The target is the head-tail adaptor protein from Streptosporangiaceae.

Target sequence: MSAFLPTATVAVLRGETTDEYGDLTDSDTPVRGGVPISLIEREQRVFVAAENRYTIVRYIAGRVRPHADIREQDRLRDEATGSIYLVEAVSRPQSPIGRADVRLVLRRVGT

Starting nanobody, numbered sequentially along the chain: DVQLQASGGGSVQAGGSLRLSCVASQNILTFLVVGWYRQVPGSQRERVALIVFDDIDYAGSVEGRFTISRDNAKNSIYLQMNNLKPEDSAVYYCRALRYGNYWGQGTQVTVSS

Backbone model:
């Protein structure tokens, strides 16, 4: 199990609210702040047999401690930069010696 | 563009089994996430089982009863559902994620007591 080495802290934004026109919009009030996170941009080269070529899949890999309570569709705001990341998937790997860090698939979105 | 076709739903008595299939129009190895969600009318769609990177992640309510798998040669993902319960009744949707989300049309699972 790798040591947890956070690269940022994030505020967790969850849910929707109503704007002045009555339309649903994302809530900007954090449910929680100061969450340590490891954010790493990754590329994975994948052979596509049907096309007989390699393609590159780019994504942002996140890791948080097991008790951080990050959920799909949460938006994570980097507290230093303001960058916002949408949580596209959450993986909770098992470990024989305890709860492993939670892995996240993230996509950078607008501010 | 990516198309996903889900199948294998049906009616079964509690304790029974079903196997869902989802066929993708593109190589499933290019996706960061593949898996299954389910939805009961009037409720939000919920996660059932995902393959995320090299990890498999199950909802607690199905762990030990459901098994997700994939067959790369057939561009297919499967959900083997054992020991089915009435609360498993829902429309099951397959999902694939790369730079955007792609969803299948859904397949109905009905479990009678």
């Amino acid at each position: 199990m790798s040591a947890f080495l956070p690269t940022a802290t994030v505020a967790v934004l969850r849910g929707e609210t109503t704007d002045e026109y009555g339309d649903l919009t994302d809530s900007d009030t954090p449910v929680r702040g100061g969450v340590p996170i490891s954010l790493i941009e990754r590329e994975q080269r994948v052979f596509v047999a049907a096309e007989n070529r390699y393609t590159i899949v780019r994504y942002i890999a996140g890791r948080v401690r097991p008790h951080a309570d990050i959920r799909e569709q949460d938006r994570l705001r980097d507290e230093a930069t303001g960058s916002i990341y949408l949580v596209e998937a959450v993986s909770r790997p098992q470990s024989p010696i305890g709860r492993a860090d939670v892995r996240l698939v993230l996509r950078r979105v607008g501010t | 563009d990516v198309q996903l076709q889900a199948s294998g739903g049906g009616s079964v008595q509690a304790g029974g089994s079903l196997r869902l299939s989802c066929v993708a129009s593109q190589n499933i190895l290019t996706f960061l996430v593949v898996g299954w969600y389910r939805q009961v009318p009037g409720s939000q769609r919920e996660r059932v089982a995902l393959i995320v990177f090299d990890d498999i992640d199950y909802a607690g309510s199905v762990e030990g009863r459901f098994t997700i798998s994939r067959d790369n040669a057939k561009n297919s993902i499967y959900l083997q559902m054992n020991n089915l319960k009435p609360e498993d009744s829902a429309v099951y949707y397959c999902r694939a994620l790369r730079y955007g989300n792609y969803w299948g049309q859904g397949t109905q699972v009905t479990v009678s007591s």

The structures and effects described here are computed predictions, and none has been verified by measurement.

The first round changes the binder's leucine 32 to proline. This CDR1 leucine rests against Val57, Tyr59 and Val105 on the target's strands. The edit may render the binder less potent at binding the target than the starting design, which remains the template. The variant cannot be placed reliably, but proline plausibly shortens the reach into this hydrophobic patch and constrains the loop.

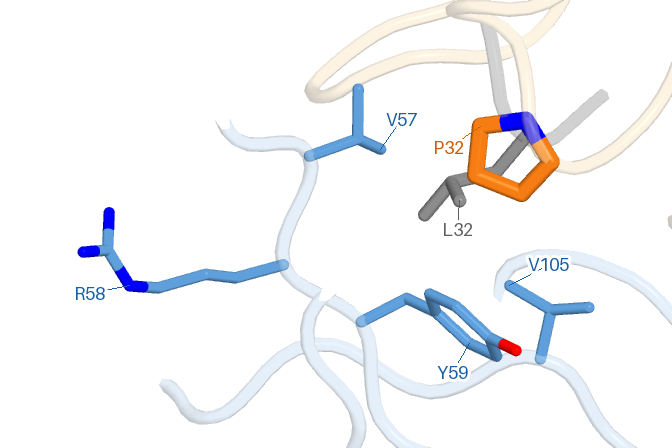
Leucine 32 to proline beside target Val57, Tyr59 and Val105, with the old side chain gray, the new one orange and target residues blue. The close-ups each come from a single predicted structure, whose polar contacts are dashed; the description keeps to bonds found in a majority of the models.

The second round combines leucine 32 to tyrosine, valine 52 to serine and asparagine 101 to serine. Leu32 covers the patch just described, Val52 in CDR2 lies against target Ala89 and Ser91, and Asn101 in CDR3 hydrogen-bonds to target Glu88. Together the edits make predicted binding much weaker and are dropped. No dependable binding geometry emerges, and the loss cannot be assigned to any one edit from this round.

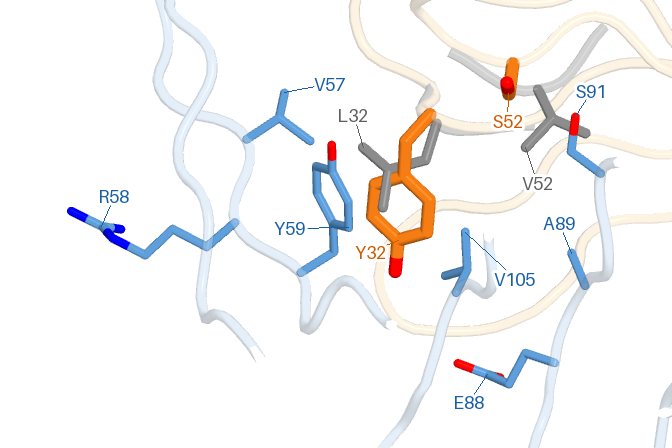
Leucine 32 to tyrosine and valine 52 to serine, with target Val57, Tyr59, Ala89 and Ser91.

Next comes aspartate 55 to leucine, at a CDR2 residue that hydrogen-bonds to target Ser91. Under this variant, interaction with the target is predicted to be disfavoured, so the template stands. Its placement is uncertain, although leucine, similar in size to aspartate, has no polar group to offer the serine hydroxyl.

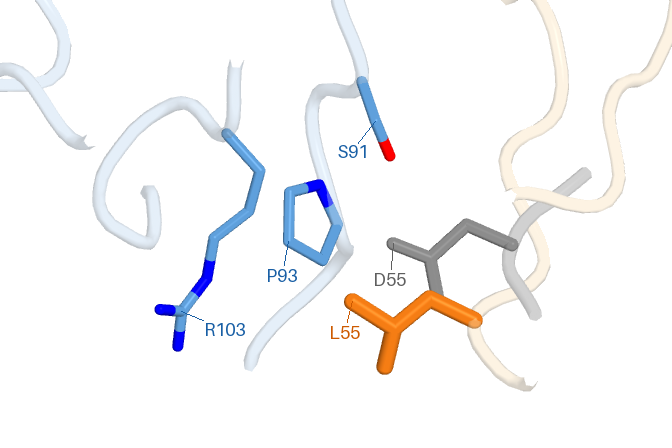
Aspartate 55 to leucine near target Ser91, Pro93 and Arg103.

The fourth round makes leucine 32 to tyrosine alone, again where the binder meets target Val57, Tyr59 and Val105. It would seem that the edit leaves predicted affinity far lower, and it is discarded. The model finds no convincing arrangement, perhaps because the ring is too bulky. Tyrosine thus suffices for a loss like that of the second round, leaving the effect of the two serines unknown.

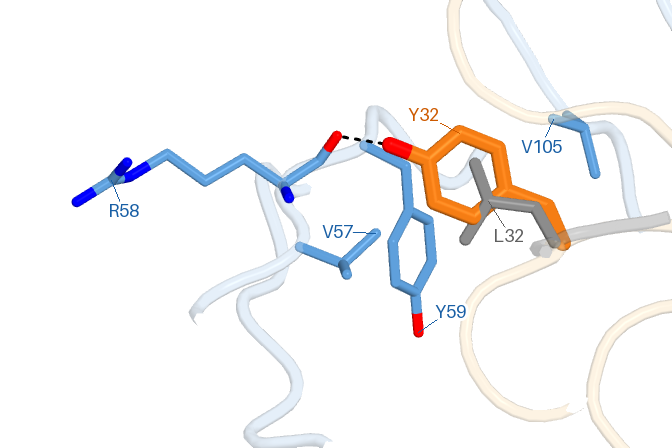
Leucine 32 to tyrosine against target Val57, Arg58, Tyr59 and Val105.

The fifth round changes aspartate 57 to isoleucine in CDR2. The aspartate touches target Ser91 and hydrogen-bonds to the backbone of Arg92. Per the model, the edit probably impairs recognition of the target severely, and the template is unchanged. No trustworthy complex is available to inspect, but a hydrocarbon side chain cannot accept a hydrogen bond, which may leave the target's backbone without a partner.

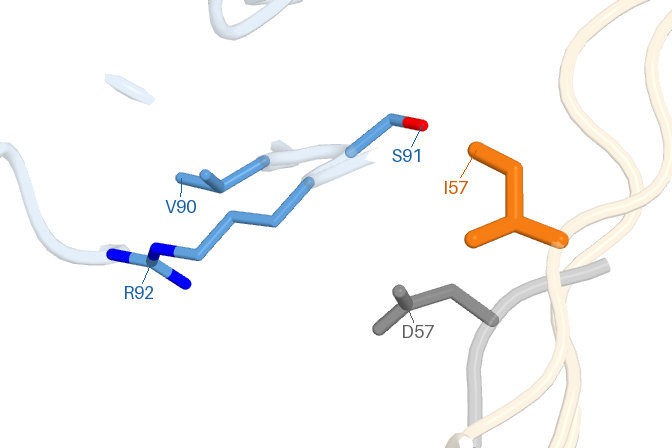
Aspartate 57 to isoleucine beside target Val90, Ser91 and Arg92.

The sixth round brings together threonine 30 to serine, valine 33 to alanine and aspartate 55 to asparagine. In CDR1, Thr30 contacts target Val46 and Val33 contacts target Ala89, while Asp55 bonds to target Ser91. Under these edits, predicted affinity goes up, and the variant becomes the template.

Ser30 still meets Val46, Ala33 only grazes Ala89, and Asn55 retains the bond to Ser91. Elsewhere, binder Tyr99 settles against target Val57, while binder Leu32 leaves target Val105 and binder Arg95 loses its salt bridge to target Glu88. The contacts do not clearly explain the gain, and no single edit can be credited. They do suggest that the bond to Ser91 needs no negative charge.

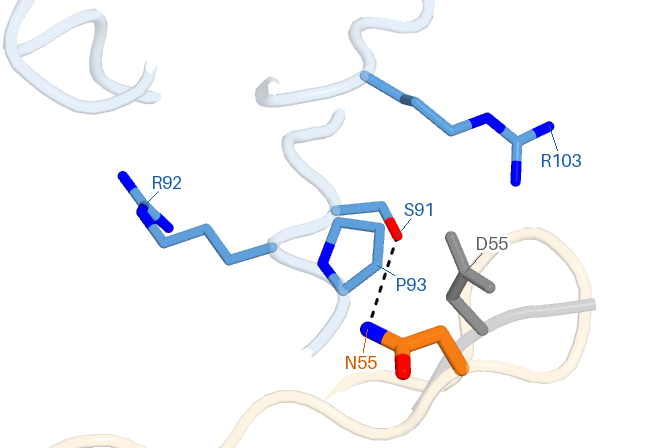
Aspartate 55 to asparagine near target Ser91, Arg92, Pro93 and Arg103.

The seventh round changes glycine 100 to lysine, at a CDR3 position that only brushes target Glu88. The edit may render the binder more potent at binding the target and is carried forward. Lys100 itself makes no lasting contact, but the salt bridge from binder Arg95 to Glu88 returns, and binder Asn27 gains a hydrogen bond to the backbone of target Ala49. The benefit may be indirect, from replacing a flexible glycine or adding positive charge near an acidic site.

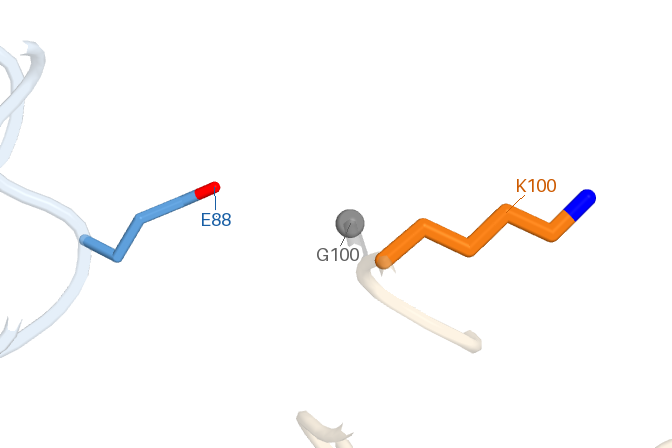
Glycine 100 to lysine near target Glu88.

The eighth round revisits leucine 32 to proline on the updated template, where the leucine touches target Val57 and Tyr59. The edit makes modelled binding much weaker and is not kept. Proline contacts Tyr59 and Val105 but not Val57, and binder Asn27 loses its bonds to the backbone of target Phe47 and Ala49. Losses elsewhere in the same loop suggest that proline displaces CDR1.

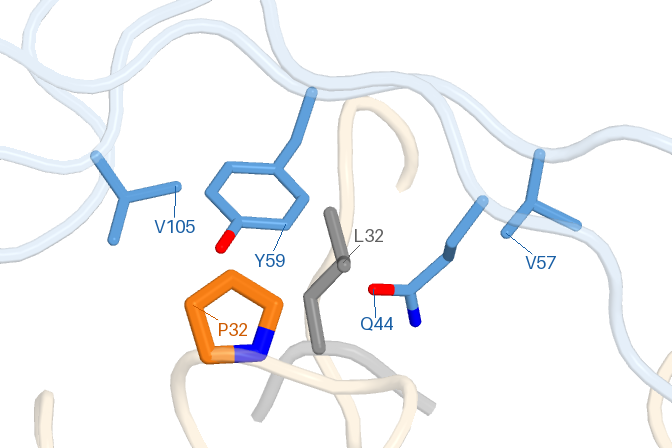
Leucine 32 to proline among target Gln44, Val57, Tyr59 and Val105.

The ninth round returns to leucine 32 to tyrosine, replacing the same contacts with target Val57 and Tyr59. Under this variant, interaction is predicted to be strongly disfavoured, and leucine stays. Tyrosine lies against Val57, Tyr59 and Val105 and hydrogen-bonds to the backbone of Val57 and Arg58, while binder Asn27 loses its bond to target Ala49. The richer local contacts do not explain the result; accommodating the ring may strain the loop.

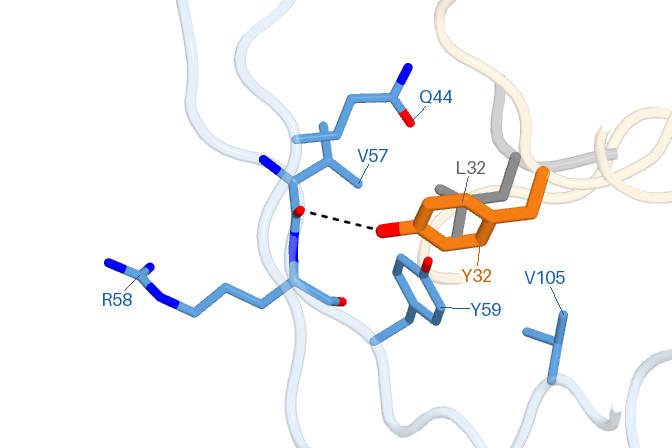
Leucine 32 to tyrosine with target Val57, Arg58, Tyr59 and Val105.

The tenth round combines leucine 50 to isoleucine, arginine 95 to tyrosine and tyrosine 99 to glutamate. Leu50 in CDR2 lightly touches target Glu72 and Ala89. In CDR3, Arg95 forms salt bridges with target Glu72 and Glu88 and bonds to the Glu88 backbone, while Tyr99 bonds to target Thr55 and rests on Val57. It would seem that the combination leaves predicted affinity lower, and it is set aside.

Ile50 remains marginal, and the backbone of Glu99 bonds to target Arg107. Tyr95 keeps the backbone bond but cannot form salt bridges. Binder Tyr37 and Asn101 also lose their respective contacts with Glu72 and Glu88, although binder Arg47 now pairs with Glu72. Disruption around these glutamates is a plausible cause, but the edits are not separated.

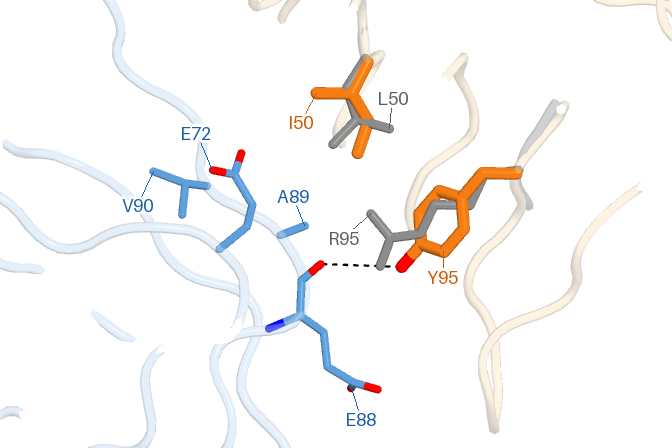
Arginine 95 to tyrosine and leucine 50 to isoleucine beside target Glu72, Glu88, Ala89 and Val90.

The eleventh round changes tyrosine 99 to aspartate, replacing the residue that meets target Thr55 and Val57. Per the model, the edit probably enhances recognition of the target, and it joins the template. Asp99 gives up the tyrosine's contacts and hydrogen-bonds through its own backbone to target Arg107. Negative charge near that arginine may help, though no salt bridge is seen. Glu99 made the same bond, which hints that the tenth round's loss arose from its other edits.

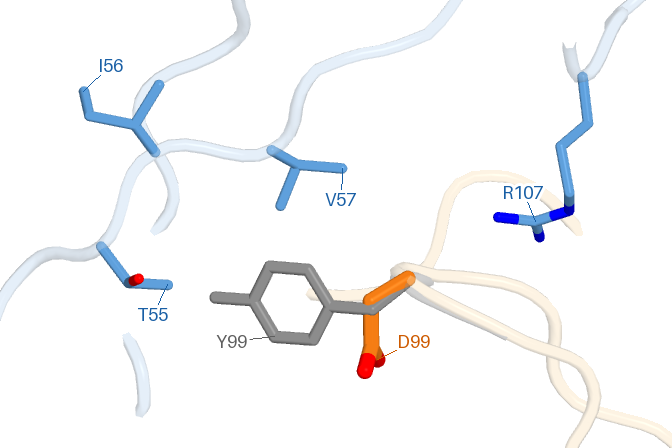
Tyrosine 99 to aspartate near target Thr55, Val57 and Arg107.

The twelfth round makes asparagine 55 to lysine, aspartate 57 to leucine and asparagine 101 to phenylalanine. Asn55 bonds to target Ser91 and touches Pro93, Asp57 lies against target Arg92 and bonds to its backbone, and Asn101 bonds to target Glu88. Under these edits, predicted affinity goes down sharply, and none is retained. The variant has no well-defined placement. Removing several polar partners while bringing lysine near target arginines could account for this, though the individual shares are unknown.

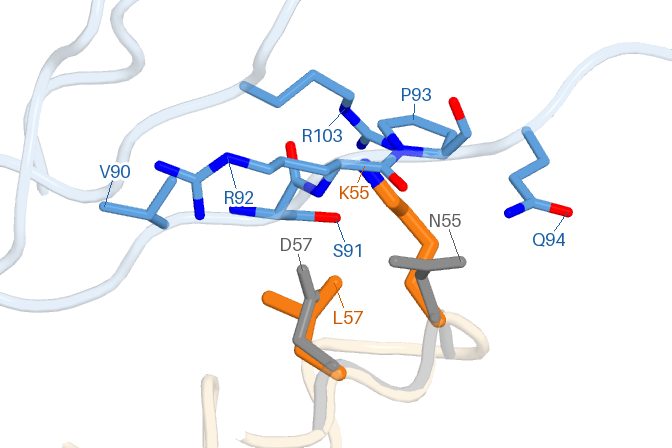
Aspartate 57 to leucine and asparagine 55 to lysine, laid onto the template's pose beside target Ser91, Arg92, Pro93 and Arg103.

The thirteenth round changes phenylalanine 53 to glycine, removing a CDR2 ring that rests on target Tyr59 and Val105. The edit may leave the binder about equally potent at binding the target, so the template keeps phenylalanine. Glycine makes no persistent contact, and binder Val52 loses touch with target Ala89. The ring apparently contributes less than its contacts imply.

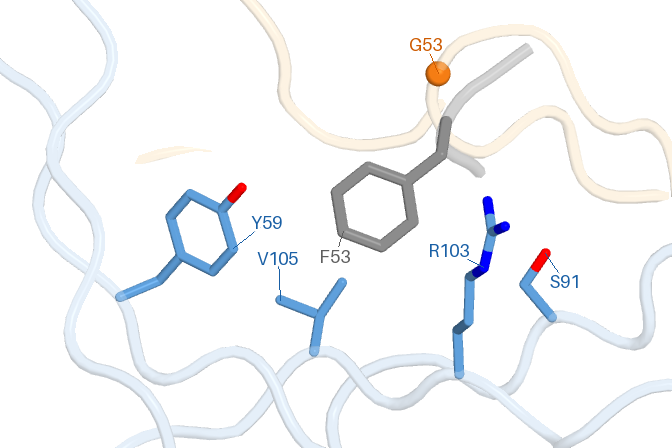
Phenylalanine 53 to glycine near target Tyr59 and Val105.

The fourteenth round changes leucine 32 to alanine, shortening the side chain that meets target Val57 and Tyr59. The edit makes predicted binding weaker and is dropped. Alanine touches Tyr59 and Val105 but misses Val57, and binder Asn27 loses its bonds to target Phe47 and Ala49. New polar contacts, from binder Arg47 to target Glu72 and from the binder's Val52 backbone to target Ser91, do not compensate. Since smaller, cyclic and larger replacements all disturb Asn27, leucine probably helps hold CDR1 in position.

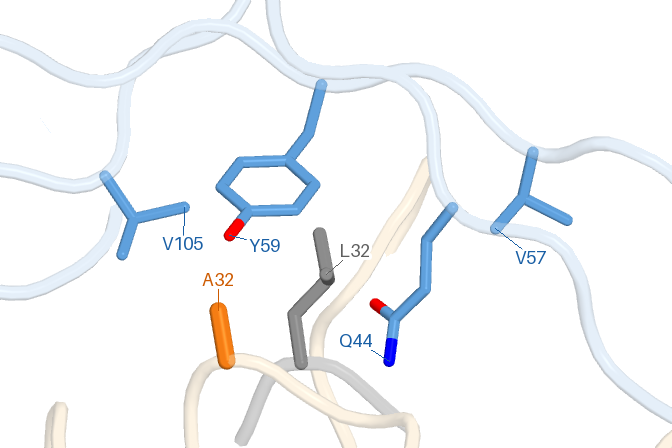
Leucine 32 to alanine among target Val57, Tyr59 and Val105.

The fifteenth round changes glutamine 26 to tyrosine, at a CDR1 residue lying against target Val48. Under this variant, interaction is expected to be disfavoured, and glutamine is retained. Tyrosine hydrogen-bonds to Glu51 in a target helix, but binder Asn27, Asp57 and Asp99 lose their bonds to target Ala49, Arg92 and Arg107, respectively. Reaching the new partner may shift the whole binder.

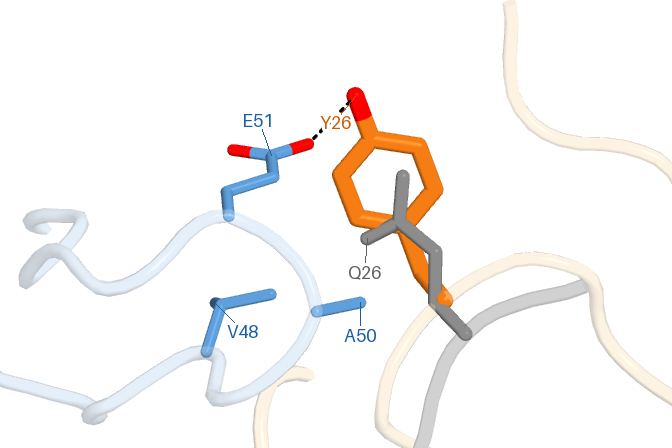
Glutamine 26 to tyrosine beside target Val48, Ala50 and Glu51.

The sixteenth round changes asparagine 55 to phenylalanine, where the amide bonds to target Ser91 and touches Pro93. It would seem that the edit leaves predicted affinity lower, and the template stands. The ring lies against target Pro93 and Arg103 but forfeits the Ser91 bond. Binder Asn27 also loses its bonds to the target backbone, and binder Arg95 its salt bridge to target Glu88. As with leucine here, a nonpolar side chain appears a poor substitute for a small polar one.

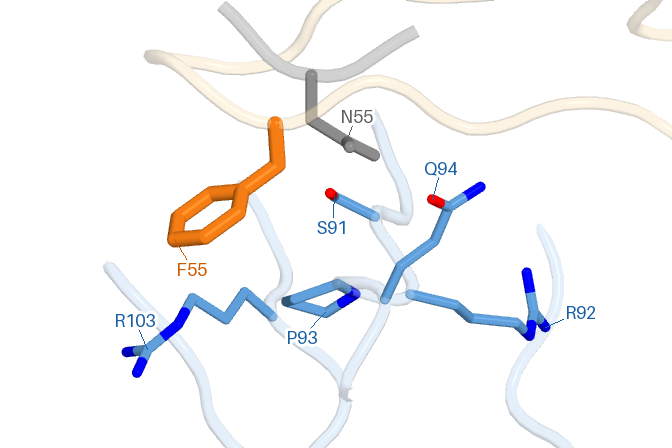
Asparagine 55 to phenylalanine near target Ser91, Pro93 and Arg103.

The best design overall is the template from the eleventh round, carrying threonine 30 to serine, valine 33 to alanine, aspartate 55 to asparagine, tyrosine 99 to aspartate and glycine 100 to lysine. It is predicted to bind far better than the starting nanobody, although its modelled interface is only moderately certain.

Final sequence: DVQLQASGGGSVQAGGSLRLSCVASQNILSFLAVGWYRQVPGSQRERVALIVFDNIDYAGSVEGRFTISRDNAKNSIYLQMNNLKPEDSAVYYCRALRDKNYWGQGTQVTVSS

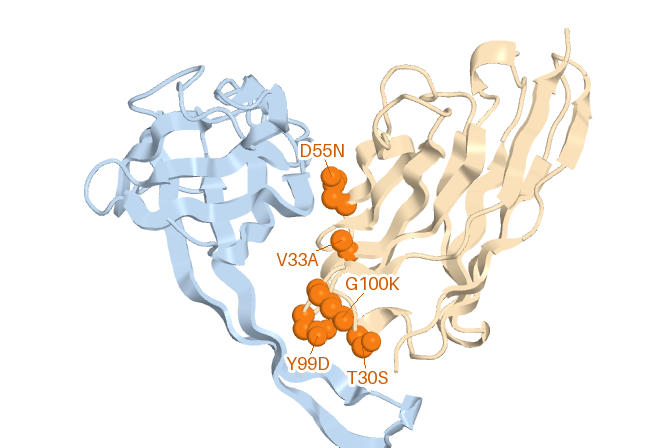
The final complex, with the target pale blue, the binder pale orange and side chains that differ from the start as orange spheres.

Against this target, the predictions favour leucine at binder position 32, over target Val57 and Tyr59, with binder Asn27 bonded to the backbone of target Phe47 and Ala49. In CDR2 they favour small polar side chains: asparagine at 55 for target Ser91, and aspartate at 57 for the backbone of target Arg92. The target's Glu72 and Glu88 appear well served by binder Arg95, supported by Tyr37 and Asn101, though these positions are not tested singly. Aspartate is preferred to tyrosine at 99, near target Arg107, and lysine to glycine at 100, while the ring at 53 seems dispensable.

The predictions argue against proline, alanine or tyrosine at 32, hydrophobic residues at 55 and 57, and tyrosine at 26. More generally, they disfavour edits that gain a local contact at the expense of hydrogen bonds elsewhere in the interface.